Interviewer: The target is glutamate 5-kinase, or possibly one domain of it: MGMREELQAELSEAFDDPDGLADTVKPVAGSRTVKGGYDPEIGGTVPASTFHYAGRGVFGSYLAKEIDGSRIQTEDVKLLVLQNELLEGQAGAVTDVPAAPKIGDQVSGYRVLNVSEDPARATWTLQLRK

The starting binder is a nanobody, numbered sequentially along its chain: QVKLEESGGGLVQAGGSLRLSCAASERLSDDNAMAWFRQAPGAEREFVAVIFVGVDIAYYADSVKGRFTISRDNAKVTVYLQMNNLKREDTAVYFCAVSRRVRLYYSESNMDYWGQGTQVTVSS

How does it sit?

Designer: Its CDR3 loop sets Val102 against the target's Val25, Lys26, Pro27 and Arg56, Leu104 against Glu85, and Arg101 in a salt bridge with Asp23. CDR2 reaches from the target's Pro27 to the loop carrying Ala91 and Val94, while Asp31 in CDR1 pairs with the target's Lys26. These structures and every change in binding are predictions, not measurements.

Interviewer: What does Leu104Lys do to the binder, where leucine rests on the target's Glu85?

Designer: Predicted binding is weaker. Lysine still lies against Glu85 but forms no salt bridge, so it probably gives up hydrophobic packing for little return.

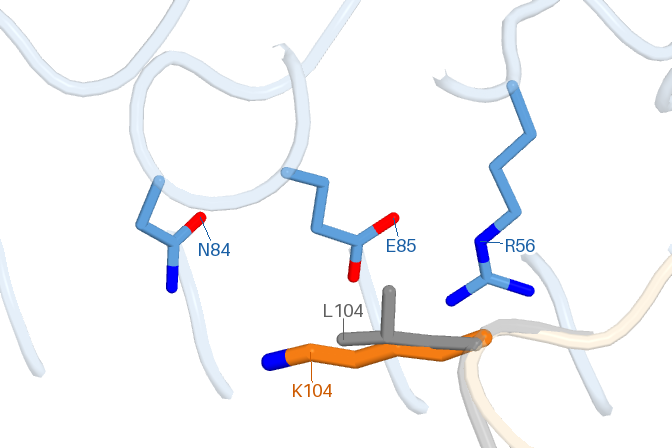
Leu104Lys, with the old side chain gray, the new one orange and the target's Arg56, Asn84 and Glu85 blue. Only one of the repeated predictions is pictured each time, with dashes for its possible hydrogen bonds; the description keeps to bonds found in a majority of the models.

Interviewer: And Val102Leu? Valine lies along target residues 25 to 27, and its backbone hydrogen-bonds to Arg56.

Designer: That mutant is predicted to bind much more weakly and cannot be placed reliably. Leucine is also hydrophobic, so the site may need valine's compact, beta-branched shape.

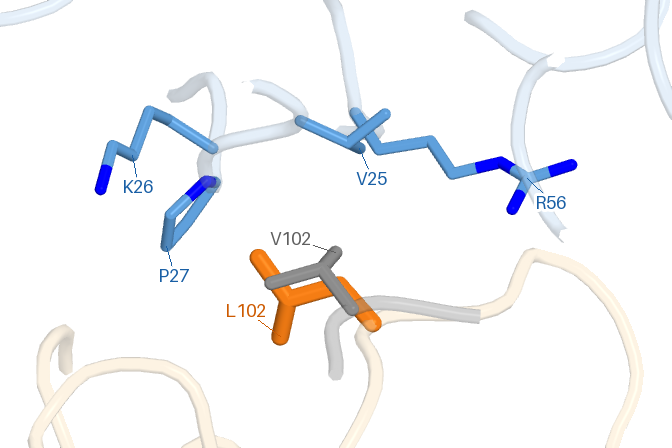
Val102Leu beside the target's Val25, Lys26, Pro27 and Arg56.

Interviewer: What about Val102Glu at that same site, with Tyr59Val in CDR2, where tyrosine touches the target's Val94?

Designer: Modelled binding is far weaker, with no dependable pose. Burying a charge at 102 could be costly, as could shrinking 59, but the effects can't be separated.

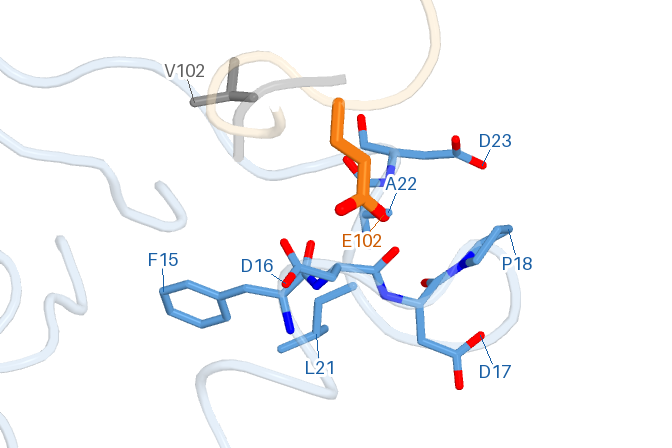
Val102Glu laid onto the earlier pose, with target residues including Asp16, Pro18, Ala22 and Asp23.

Interviewer: Asp31Glu lengthens the side chain that forms a salt bridge with the target's Lys26. What follows?

Designer: Much weaker predicted binding. The bridge disappears, and glutamate sits near the target's Asp23, where like charges probably repel. Although the binder's Arg101 gains contact with the target's Pro18, its Tyr60 leaves Gly92 and its Val102 loses the hydrogen bond to Arg56.

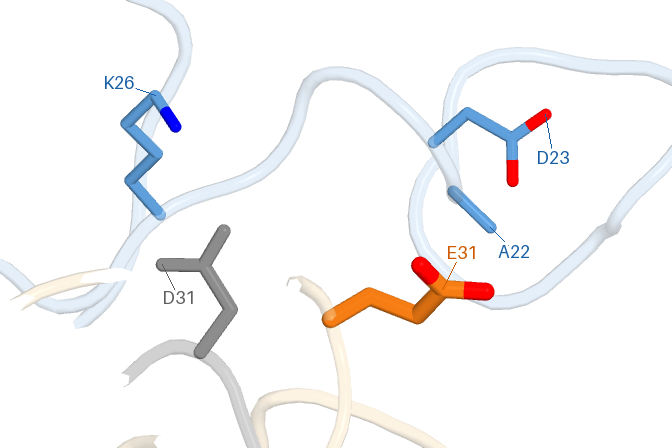
Asp31Glu near the target's Ala22, Asp23 and Lys26.

Interviewer: How about Arg101Tyr? Arginine touches the target's Ala22 and pairs with Asp23.

Designer: Predicted binding is stronger, and this becomes the running best. Tyrosine gives up the salt bridge but lies against the target's Pro18 as well as Ala22. Aromatic rings stack well on proline, which may outweigh the lost charge pair.

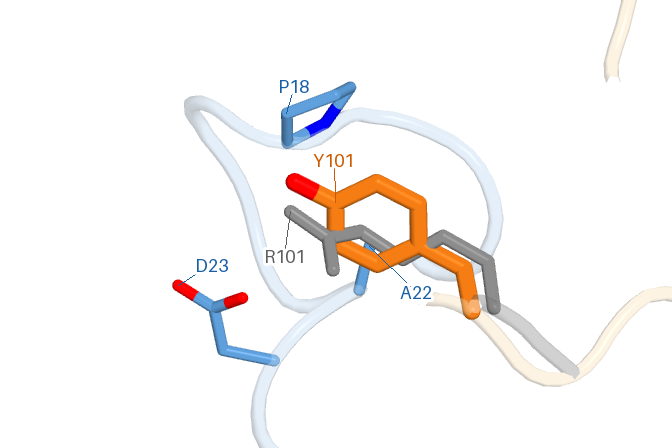
Arg101Tyr with the target's Pro18, Ala22 and Asp23.

Interviewer: From there, take Tyr59Leu with Tyr101Leu, replacing the rings on the target's Val94 and on its Pro18 and Ala22.

Designer: Computed binding is far weaker, and no trustworthy pose emerges. Leucine may be a poor substitute for a flat ring at either position or both.

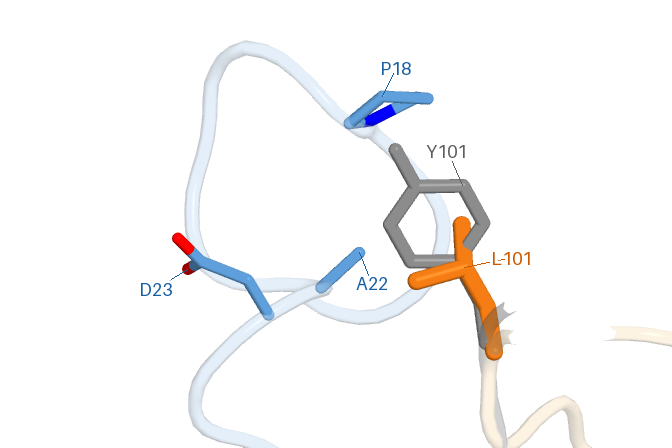
Tyr101Leu beside the target's Pro18, Ala22 and Asp23.

Interviewer: And Leu104Glu? In the running best, leucine contacts the target's Arg56 and Glu85.

Designer: The prediction is much weaker binding. Glutamate hydrogen-bonds to the target's Ser12 but stays against Glu85, where repulsion likely outweighs that gain. With lysine also unfavorable, this position seems to prefer an uncharged side chain.

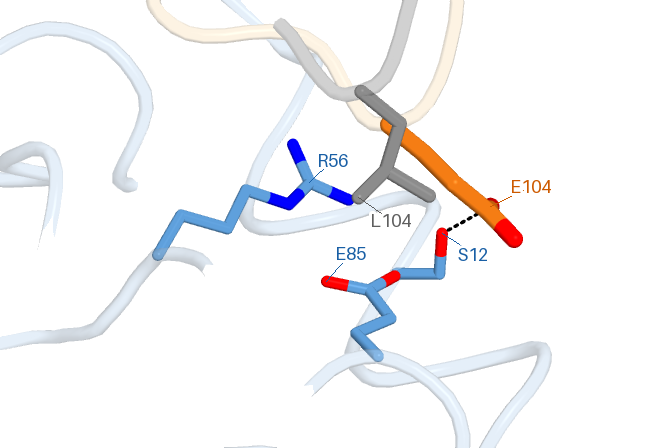
Leu104Glu among the target's Ser12, Arg56 and Glu85.

Interviewer: What does Tyr101Thr do to the contact with the target's Pro18 and Ala22?

Designer: It leaves predicted binding far weaker. Threonine only grazes Ala22 and appears too short to reach Pro18.

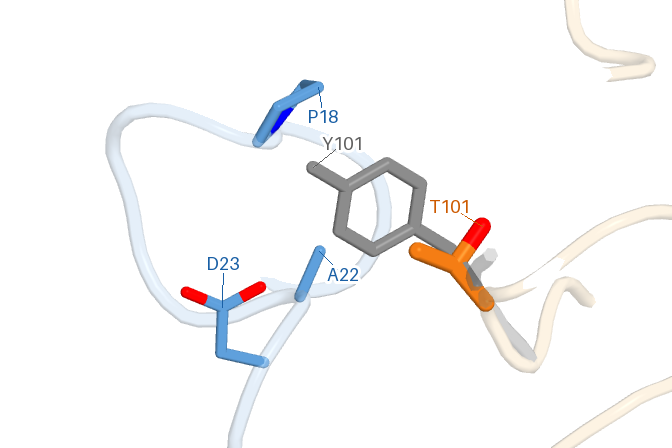
Tyr101Thr near the target's Pro18, Ala22 and Asp23.

Interviewer: Consider Ile57Ala with Leu104Phe. Isoleucine touches the target's Ala29, and leucine its Arg56 and Glu85.

Designer: Binding is predicted to be stronger, so both swaps join Tyr101 in the running best. Phe104 lies against the target's Glu85 and Leu87, while Ala57 just brushes its Ala54, Gln90, Ala91 and Val94. The binder's Ala58 now touches the target's Ala91 and makes a backbone hydrogen bond with Val94, and the binder's Asp56 regains the backbone bond to Ala91 it had at the start. A smaller residue 57 may let CDR2 settle closer, and phenylalanine may add hydrophobic contact, but neither can be credited alone.

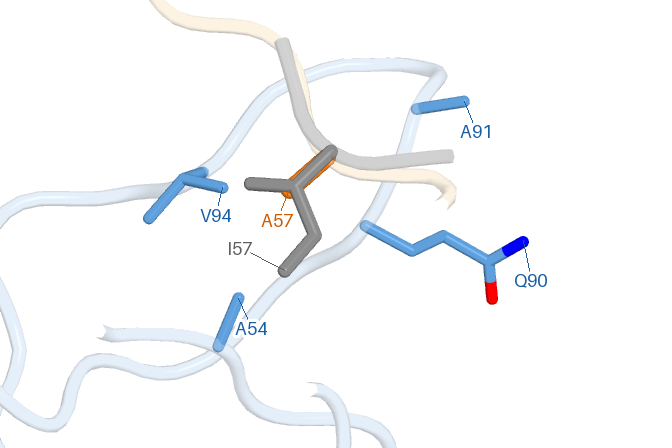
Ile57Ala, with the old binder laid onto the new pose, beside the target's Ala54, Gln90, Ala91 and Val94.

Interviewer: What if Ala57Ile reverses that lightly touching alanine, while Val102Trp replaces the valine on the target's Val25 to Pro27 and Arg56?

Designer: Predicted binding becomes much weaker, without a reliable pose. Earlier designs accommodate Ile57, so tryptophan's bulk is the likelier cause, though this pair doesn't isolate it.

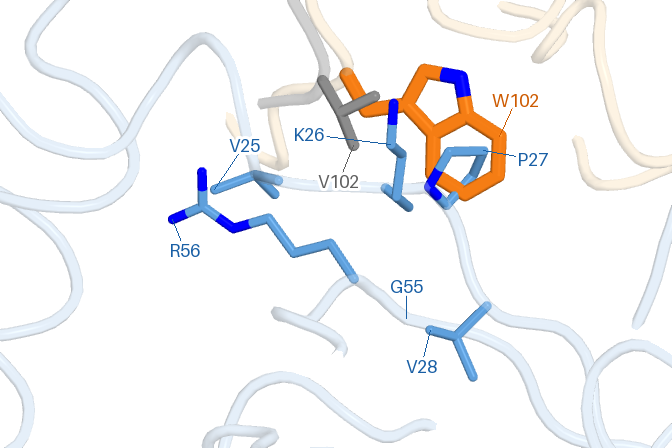
Val102Trp laid onto the earlier pose, with the target's Val25 to Val28, Gly55 and Arg56.

Interviewer: And Tyr59Leu alone, at the contact with the target's Val94?

Designer: Far weaker, by the prediction. Leucine still touches Val94, but the binder's Asp56 loses its backbone bond to the target's Ala91, and its Ala58 trades Ala91 for Gly92. Tyrosine may help hold CDR2 in register with that loop.

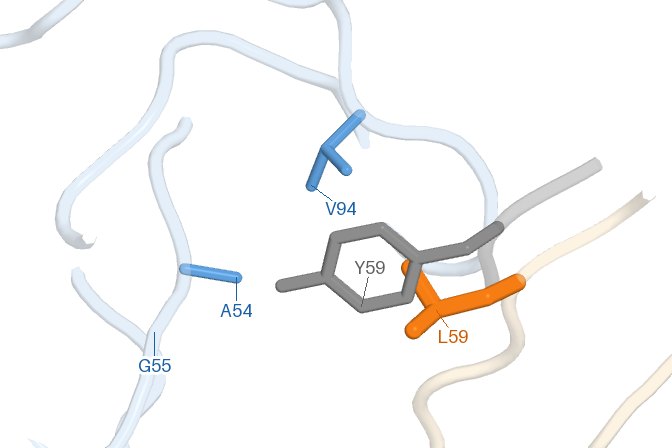
Tyr59Leu with the target's Ala54, Gly55 and Val94.

Interviewer: How do Phe52Leu and Tyr101Ile fare together? Phenylalanine rests on the target's Pro27, and tyrosine on its Pro18 and Ala22.

Designer: Modelled binding is much weaker. Leu52 keeps Pro27, while Ile101 touches the target's Asp16 and Ala22. The binder shifts, losing its Asp31 packing on Lys26 and the hold of its Asp56 and Ala58 on Ala91. Either ring might help fix its orientation.

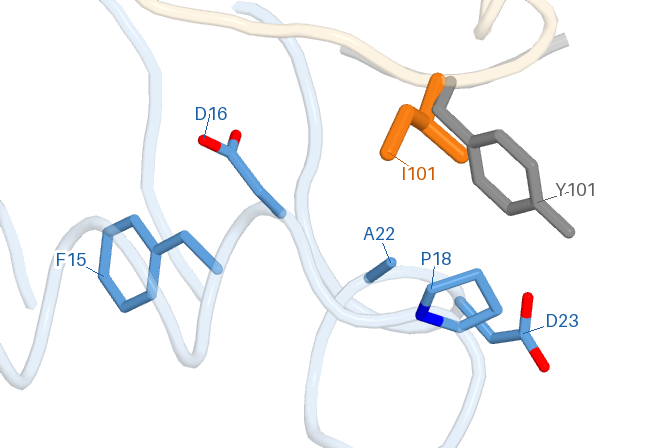
Tyr101Ile near the target's Phe15, Asp16, Pro18, Ala22 and Asp23.

Interviewer: What about Tyr59Gly with Phe104Tyr, changing the residues on the target's Val94 and on its Glu85 and Leu87?

Designer: This mutant has weaker predicted binding. In a shifted pose, Gly59 skims the target's Gln90 and Ala91, and Tyr104 adds its Gly55 and Arg56. The binder's Phe47 and Phe52 pick up the target's Ala93 and Ala91, respectively. Those gains apparently don't repay losing the binder's Asp31 packing on Lys26 and its Asp56 and Ala58 contacts with Ala91.

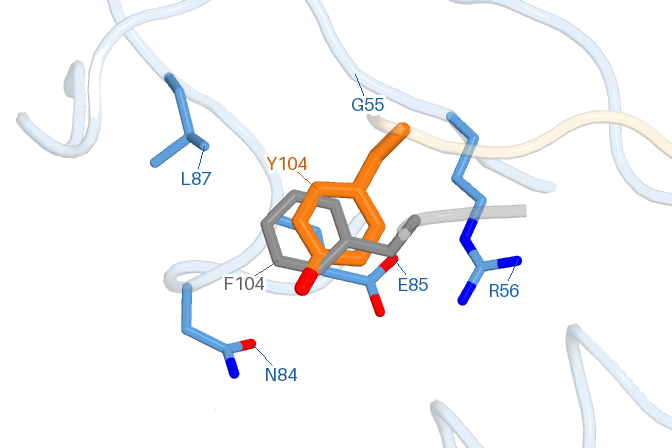
Phe104Tyr among the target's Gly55, Arg56, Asn84, Glu85 and Leu87.

Interviewer: Suppose that same Phe104Tyr comes with Asp31Trp, replacing the partner of the target's Lys26.

Designer: Then computed binding is far weaker. Trp31 finds no stable contact, while Tyr104 keeps the target's Glu85 and Leu87. The binder moves, and its Asp56 and Ala58 lose their respective bond and packing with Ala91. The missing salt bridge is a plausible cause, but Tyr104 may contribute.

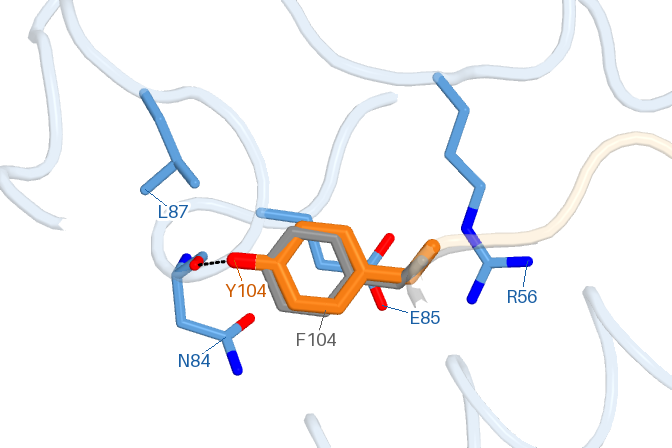
Phe104Tyr beside the target's Arg56, Asn84, Glu85 and Leu87.

Interviewer: What happens with Phe52Lys, where the ring meets the target's Pro27?

Designer: Binding comes out much weaker in the prediction, with no convincing placement. A flexible, charged side chain probably cannot replace a nonpolar face against proline.

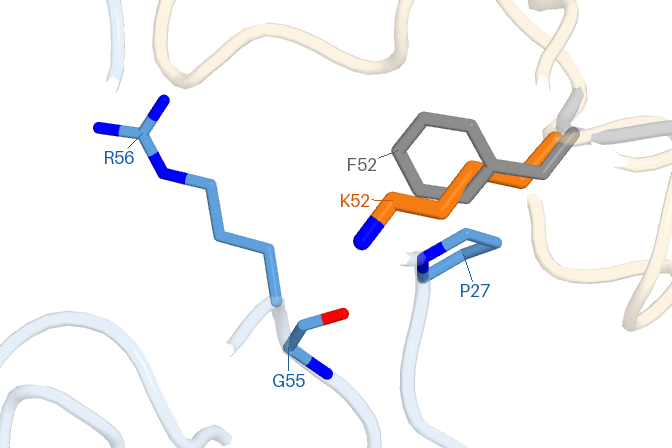
Phe52Lys laid onto the earlier pose, with the target's Pro27, Gly55 and Arg56.

Interviewer: And Ala58Ile? Alanine touches the target's Ala91 and bonds to the backbone of Val94.

Designer: Expected binding is far weaker. Isoleucine keeps the backbone bond but rests on the target's Gly92, and the binder's Asp56 loses its bond to Ala91. The added bulk seems to disturb the close fit between the loops.

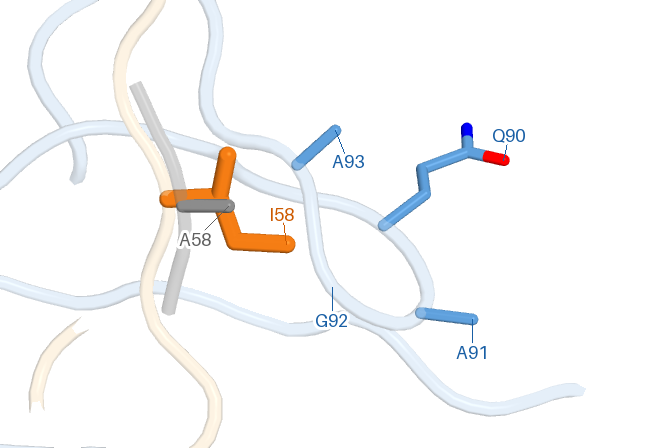
Ala58Ile near the target's Gln90, Ala91, Gly92 and Ala93.

Interviewer: Take Val55Ser with Tyr59Phe. Valine contacts the target's Pro27 and Ala29, and tyrosine its Val94.

Designer: Together they make predicted binding much weaker. Ser55 keeps only Pro27, while Phe59 touches the target's Leu87 and Val94. The binder also loses its Asp56 bond and Ala58 packing with Ala91, and its Tyr60 contact with Ala93. Less nonpolar surface at 55 or the missing hydroxyl at 59 could be responsible.

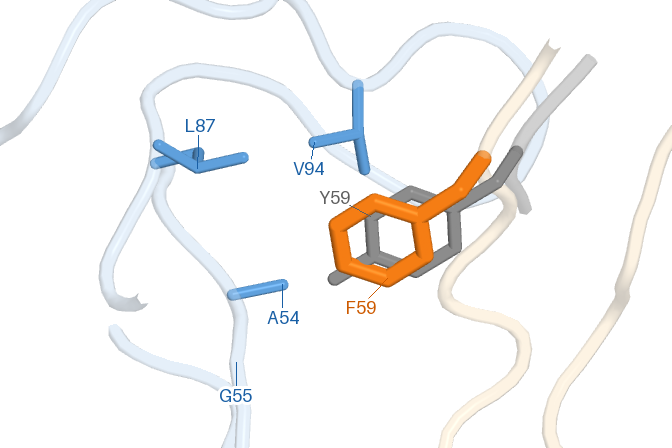
Tyr59Phe with the target's Ala54, Gly55, Leu87 and Val94.

Interviewer: What about Asp56Gly with Arg103Asp? Aspartate bonds to the target's Ala91 backbone, and arginine holds its Asp16 by a salt bridge and a hydrogen bond to the backbone.

Designer: Predicted binding is far weaker, and the pose is uncertain. Aspartate at 103 would probably repel Asp16, and glycine may loosen CDR2, though their shares are unknown.

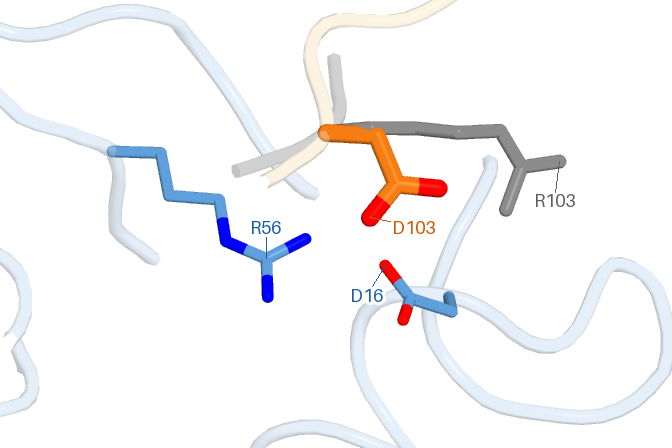
Arg103Asp laid onto the earlier pose, with the target's Asp16 and Arg56.

Interviewer: Which design is best overall?

Designer: The one carrying Ile57Ala, Arg101Tyr and Leu104Phe, with a confidently modelled interface and far stronger predicted binding than the start: QVKLEESGGGLVQAGGSLRLSCAASERLSDDNAMAWFRQAPGAEREFVAVIFVGVDAAYYADSVKGRFTISRDNAKVTVYLQMNNLKREDTAVYFCAVSRYVRFYYSESNMDYWGQGTQVTVSS

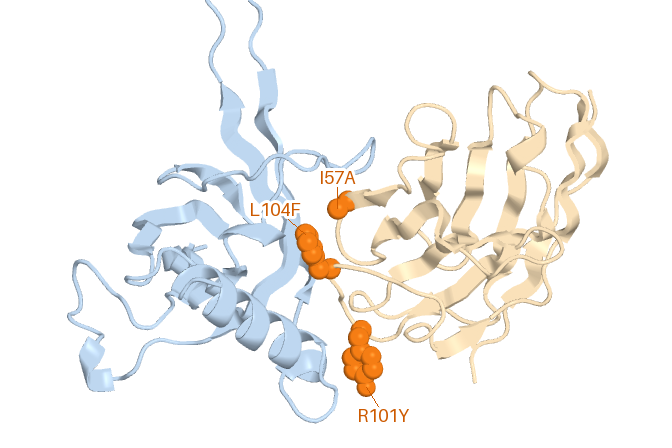
The final complex, with the target pale blue, the binder pale orange and the side chains changed from the start as orange spheres.

Interviewer: So what does this target want from a binder?

Designer: The predictions favor aromatic rings on its prolines, with the binder's Phe52 on Pro27 and Tyr101 on Pro18, and a compact valine at 102. They favor keeping the binder's Asp31 paired with the target's Lys26, and probably Arg103 with Asp16. In CDR2 they favor Tyr59 and a small Ala58, with backbone bonds to the target's Ala91 and Val94. A small residue at 57 and phenylalanine at 104 are supported as a pair.

They disfavor charge at binder positions 52 and 104, extra bulk at 58 and 102, a short side chain at 101 and a longer acid at 31. Even conservative swaps can be costly in these models, and many weaker mutants share the loss of the backbone bond between the binder's Asp56 and the target's Ala91.